# A nanobody against an Asp23/Gls24 family protein, mutation by mutation

The starting design was a nanobody (VHH) modelled with its CDR2 along a strand of the target, an Asp23/Gls24 family envelope stress response protein from Bacillota.

Target sequence: MTIKYVNNLGKVTIDDSLITNIAVASVMQSYGVVGLASQSAKDGIYELLGVNNMQKGVQVRRLDNGTISINISLFLKYGVRIPVVCQNIIENVKYNVEKSLKVRVAEVNIFVQGINK

Starting nanobody: DVQLVESGGGLVQPGGSLRLSCAASGFTFSLESMGWFRQAPGKEREFIGAIIIKLSVIFYAVSEWGRFTISRDNSKNTLYLQMNSLRPEDTAVYYCAASHGLFDSDEEDYDYWGQGTLVTVSS

Modelled complex:
């Protein structure tokens, strides 16, 4: 999936993989995060993703108004304050994506799939 | 004050699906979280998961709740619990709860409770 815009010099294309990679980096640098997660096809249970598959924990969707929605599934460390940690993740992801790619992020949705020690 | 009314419970076959609803009314503007609990016969009430309304965050107690999906319709002040691949051990009274305080998984941190809706999973 790609984000495109046109200017006087031509068409510019932004690949969803760039958005995903920035979001993954922002999440993994955030305090309190154990890792990104995805749902297993076998049993429907969410599990931690390995370093080569972390992008599967992030889903990017384009909205009708030209902005984007980012969905993130993750595990948090035991003992963290979930609302505080998640607010920081949301802010970091939005800031880093918007700054790096000159796109507007309408929402960041966090799905905490569990707590790991 | 806030009033919570659950609906959608009933008898369902193993492997079936059911969607529970929780309609919130009254002073709902300042709610911080809404969540689902359940209590099976002879067991303690257990937390399933919750939404932190203003952050667009959904939290599930353990990863084994993957068969369940929590969502909310802000325009209707309604919380949903979609339950798939139901098993006999899912038989319980399901409770909706809400809080003006910060999110927590402990039932003591929830200010308002519905009366519950019974889900029975049997052949």
């Amino acid at each position: 999936m790609t984000i495109k815009y046109v200017n006087n010099l031509g068409k510019v294309t932004i690949d969803d993989s760039l958005i995903t990679n920035i979001a993954v980096a922002s999440v993994m640098q955030s305090y309190g995060v154990v890792g990104l997660a995805s749902q297993s096809a076998k049993d429907g249970i969410y599990e931690l993703l390995g370093v080569n598959n972390m992008q599967k924990g992030v889903q990017v969707r384009r909205l009708d108004n030209g902005t984007i929605s980012i969905n993130i599934s993750l595990f948090l460390k035991y003992g963290v304050r979930i609302p505080v940690v998640c607010q920081n993740i949301i802010e970091n992801v939005k800031y880093n994506v918007e700054k790096s790619l000159k796109v507007r992020v309408a929402e960041v949705n966090i799905f905490v799939q569990g707590i790991n020690k | 004050d806030v009033q919570l009314v659950e609906s959608g419970g009933g008898l369902v076959q193993p492997g079936g699906s059911l969607r529970l609803s929780c309609a919130a009314s009254g002073f709902t503007f300042s709610l911080e979280s809404m969540g689902w609990f359940r209590q099976a016969p002879g067991k303690e009430r257990e937390f399933i998961g919750a939404i932190i309304i203003k952050l667009s965050v959904i939290f599930y107690a353990v990863s084994e709740w993957g068969r369940f999906t929590i969502s909310r319709d802000n325009s209707k002040n309604t919380l949903y619990l979609q339950m798939n691949s139901l098993r006999p051990e899912d038989t319980a009274v399901y409770y909706c709860a809400a809080s003006h305080g910060l999110f927590d998984s402990d039932e003591e941190d929830y200010d308002y409770w519905g009366q519950g809706t019974l889900v029975t999973v049997s052949s």

All structures and binding outcomes here were computer predictions, and none was measured. Numbering runs sequentially along each chain and follows no antibody scheme.

Binder S56, I58 and Y60 paired backbone to backbone with target I110 and V112. Beside this pairing, binder I52, L55, V57, F59 and the CDR3 residue F103 covered a target helix bearing I82, P83, C86 and Q87. In the binder's framework, S63 met target F75 and Q113, and the G66 backbone hydrogen-bonded to target Q39. Each candidate was built on, and compared with, the best design so far, called the parent.

## CDR2 between the strand and the helix

The first candidate was L55T+I58F. Binder L55 had rested on target P83 and Q87, and I58 had lain against target F111. The pair was predicted to bind far worse than the parent. No reliable bound arrangement emerged. Lost hydrophobic cover or crowding by the new ring could have been responsible, but the two could not be separated.

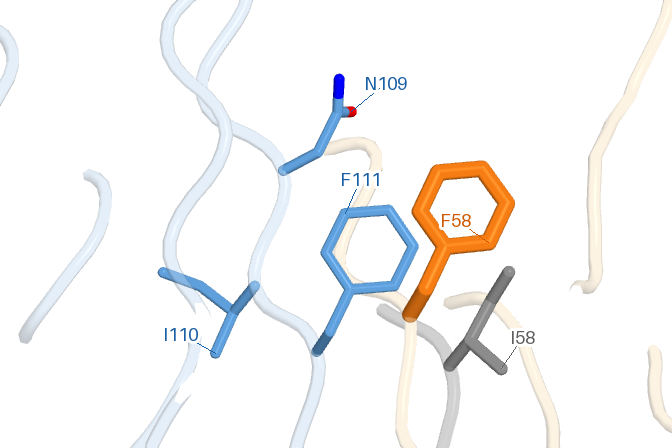
I58F beside target N109, I110 and F111, with the old side chain gray, the new one orange and target residues blue. The close-ups each come from a single predicted structure, whose polar contacts are dashed; the discussion ignores those that don't recur across predictions.

Next came I52L+S56F+L102F. Binder I52 had touched target P83, S56 had sat against target N109, and L102 had lacked a steady partner. This one was dropped, with far weaker computed binding. The model could not place it with confidence, so no contacts pointed to a culprit.

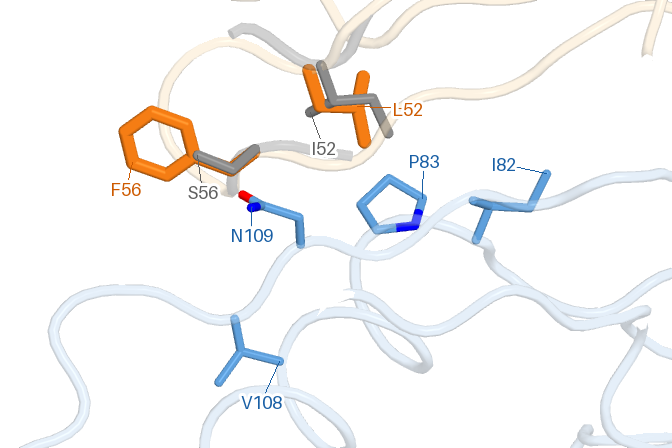
S56F and I52L with target I82, P83, V108 and N109.

I52V+I58L altered the binder isoleucines lying on target P83 and F111, respectively. With these mutations, the nanobody was expected to bind much less tightly. Its position on the target became uncertain. Both swaps kept hydrophobic character, which suggested that size or shape mattered at one or both sites.

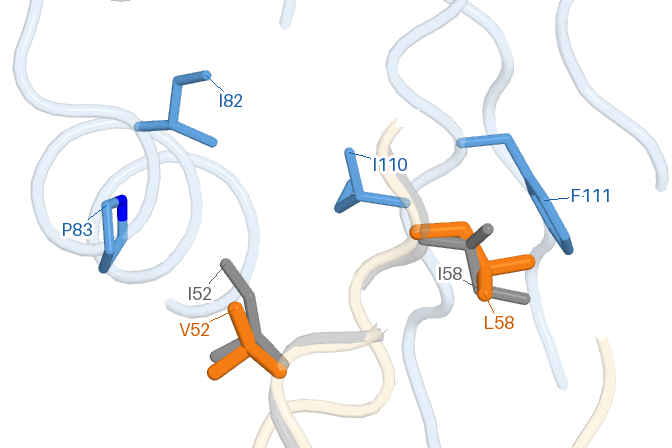
I58L and I52V, overlaid on the parent's pose, with target I82, P83, I110 and F111.

I52T changed only the binder isoleucine on target P83. In predicted binding, it left the nanobody far inferior to the parent. No convincing complex formed. Threonine keeps the branching of isoleucine but is smaller and more polar, so the proline ring probably needed fuller hydrophobic cover.

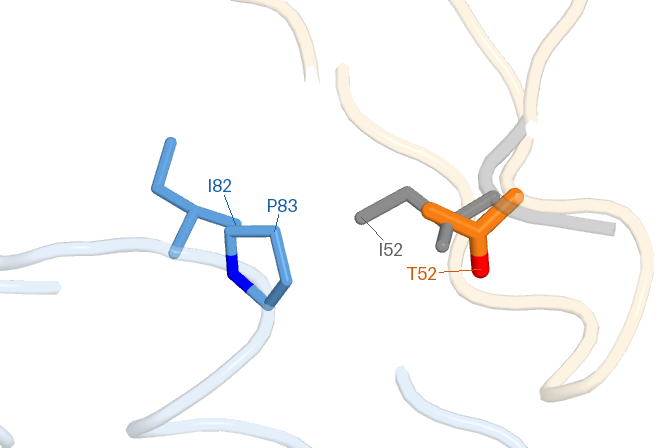
I52T, superimposed on the parent's pose, with target I82 and P83.

## CDR3 and the helix face

F103V replaced the binder's aromatic ring on target I82 and P83. It was a keeper, predicted to bind better, and became the parent. V103 only grazed target P83, but neighbouring binder D104 gained a hydrogen bond to the target I82 backbone, while binder G66 lost its bond to target Q39. The smaller side chain may have let CDR3 settle where D104 could reach the helix.

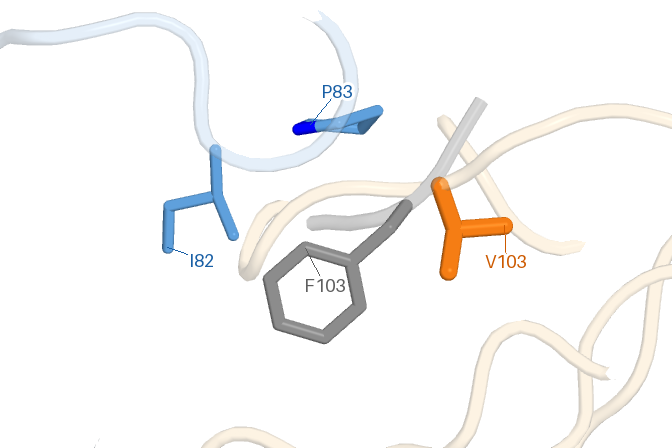
F103V beside target I82 and P83.

L55Y+V57M followed. In the new parent, binder L55 had touched target Q87, and V57 had nestled between target C86 and I110. Binding was expected to be much looser. The candidate found no dependable placement, perhaps because one or both longer side chains did not fit along the helix.

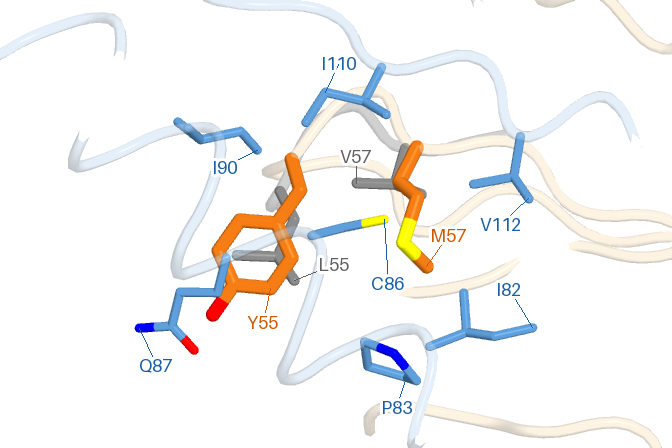
V57M and L55Y among target P83, C86, Q87, I90 and I110.

D104R exchanged the binder aspartate that had leaned on target I82 and hydrogen-bonded to its backbone. The prediction put it far below the parent. Its binding geometry was unresolved. Backbone NH groups near the start of a helix often welcome a short hydrogen-bond acceptor, a role that the long, positive arginine presumably could not fill.

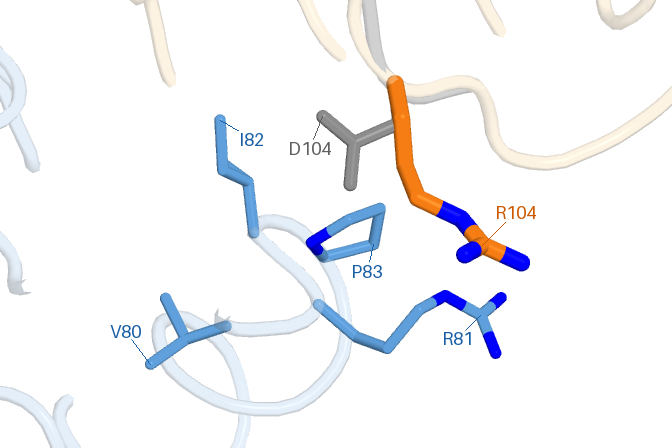
D104R, overlaid on the parent's pose, with target V80, R81, I82 and P83.

## Along the paired strand

S56L replaced a binder serine that, in this parent, had hydrogen-bonded to target N109 and paired with the target I110 backbone. The candidate was dropped, its modelled binding far worse. L56 kept the backbone pairing and touched target E107 and N109, and binder Y60 picked up contact with target Q113, but the hydrogen bond to N109 vanished. Covering polar groups with a greasy side chain likely cost more than the added packing returned.

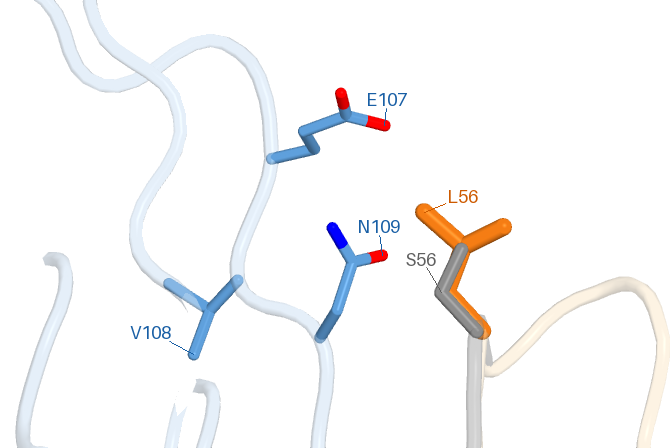
S56L with target E107, V108 and N109.

I58V trimmed the binder residue that had lain on target F111 and paired with target I110 and V112. The nanobody was expected to bind less tightly. V58 retained all those interactions, so the contacts did not explain the decline, although thinner cover of the aromatic ring was one possibility.

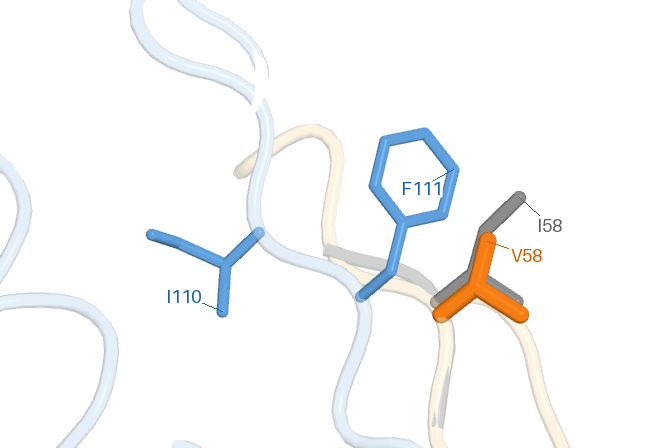
I58V beside target I110 and F111.

## Both loops around the helix

L55R+V103G changed binder L55, which had rested on target Q87, and V103, which had brushed target P83. Together they made the predicted binding far inferior to the parent's. No trustworthy complex was obtained. A charge beside the helix or a floppier CDR3 might have done it, but neither mutation was tested alone.

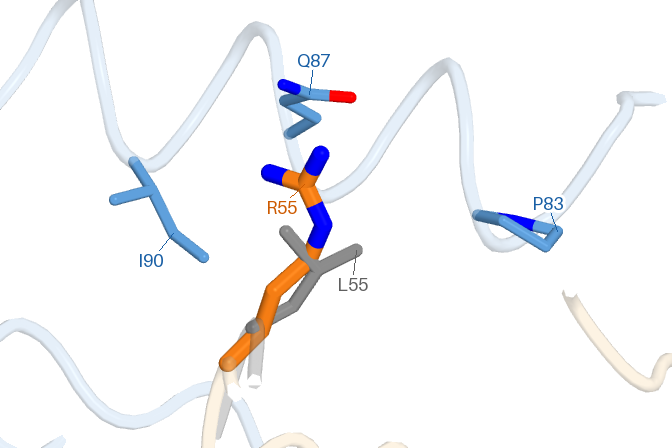
L55R, placed on the parent's pose, with target P83, Q87 and I90.

I52L+I58V+D104N altered the binder's contacts with target P83, F111 and I82, respectively. This candidate was kept for its better computed binding, and all three mutations went forward. L52 and V58 held the same partners as before, while N104 hydrogen-bonded to the backbone of target V80 as well as I82. An amide can both donate and accept, which may have helped, but the gain belonged to the combination. Notably, I58V had been unfavourable alone, and I52L had appeared in a rejected candidate.

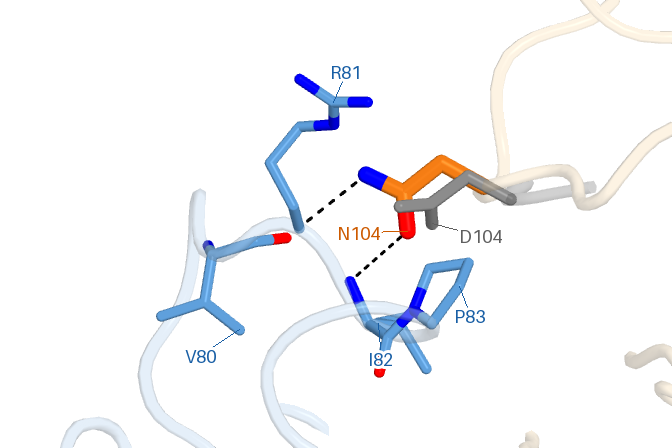
D104N with target V80, R81, I82 and P83.

## The groove and the strand's polar face

V57R replaced the binder valine between target C86 on the helix and I110 on the strand. The nanobody was expected to hold on much less tightly. It had no well-defined place on the target, plausibly because this hydrophobic groove offered neither room for arginine nor a partner for its charge.

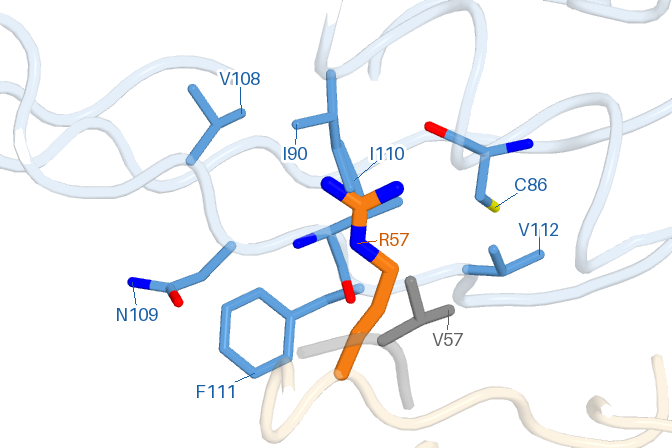
V57R with target C86, I90 and the strand from V108 to V112.

S56R changed the binder serine hydrogen-bonded to target N109 and the I110 backbone. In predicted binding it was superior to the parent, which it replaced. R56 preserved both interactions, lay against target E107 and N109, and formed a salt bridge with E107. Set beside S56L, this suggested that the site had room for a larger side chain, provided it satisfied the polar neighbours.

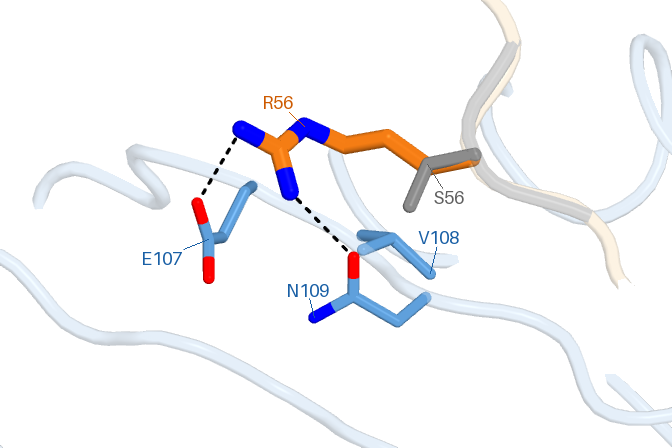
S56R with target E107, V108 and N109.

## From the start of the helix along its side

F59I+N104D changed binder F59, which had covered target I82 and V112, and N104, which had bonded to the target backbone at V80 and I82. The pair was a keeper, modelled to bind better, and both mutations were carried forward. I59 kept the same partners. D104 gave up the bond to target V80, retained the one to I82 and also touched P83, while binder A61 gained a backbone hydrogen bond with target I115. Less bulk at 59 may have let the backbone pairing extend, though neither mutation was isolated.

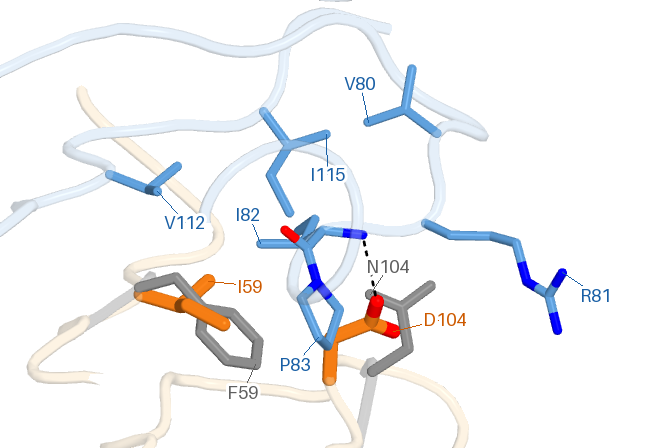
N104D and F59I with target V80, I82, P83, V112 and I115.

V103T put a hydroxyl on the binder residue that had skimmed target P83. Binding was expected to be about as tight as before, and the parent stayed. T103 made the same glancing contact, so this position probably contributed too little packing for the added polarity to matter.

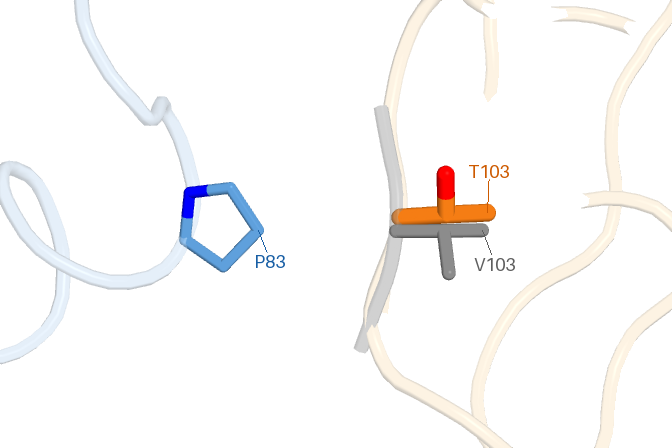
V103T beside target P83.

In L55V+V57I, the original binder L55 had spanned target P83, Q87 and I90, and V57 had touched target C86 and I110. The candidate was predicted to be inferior to the parent and was set aside. V55 reached only target Q87, while I57 kept C86 but traded I110 for I90. Reduced helix coverage, a lost contact with the strand, or both could have explained it.

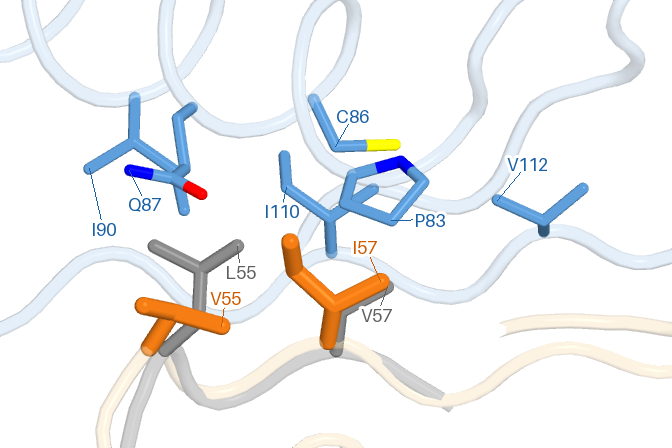
V57I and L55V among target P83, C86, Q87, I90 and I110.

## The whole interface

The best design was the F59I+N104D candidate. It differed from the start by I52L+S56R+I58V+F59I+F103V, with position 104 back at aspartate. Its interface was modelled confidently, and its predicted binding was far better than the start's.

Final nanobody: DVQLVESGGGLVQPGGSLRLSCAASGFTFSLESMGWFRQAPGKEREFIGAILIKLRVVIYAVSEWGRFTISRDNSKNTLYLQMNSLRPEDTAVYYCAASHGLVDSDEEDYDYWGQGTLVTVSS

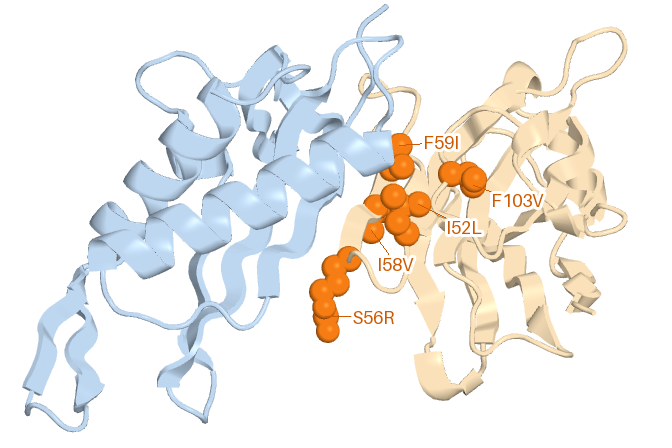
The final complex, with the target pale blue, the binder pale orange and side chains that differ from the start as orange spheres.

The predictions favoured a binder whose backbone at 56, 58, 60 and 61 paired with target I110, V112 and I115. Around that pairing they favoured closely fitted aliphatic side chains: binder L52 on target P83, L55 along the helix, V57 between target C86 and I110, and I59 on target I82 and V112. Binder 58, on target F111, took isoleucine or valine, with isoleucine ahead in the only direct comparison.

Polar side chains were favoured at two binder sites: arginine at 56, facing target E107 and N109, and a short acceptor, aspartate or asparagine, at 104 by the target I82 backbone. At binder 103, valine beat phenylalanine, and threonine did about as well as valine.

The clearest things to avoid in the binder were threonine at 52, leucine at 56, and arginine at 57 or 104. Replacing L55, enlarging V57 to methionine or isoleucine, putting leucine or phenylalanine at 58, and using glycine at 103 also accompanied weaker predicted binding, but only in combinations, so those warnings were less certain.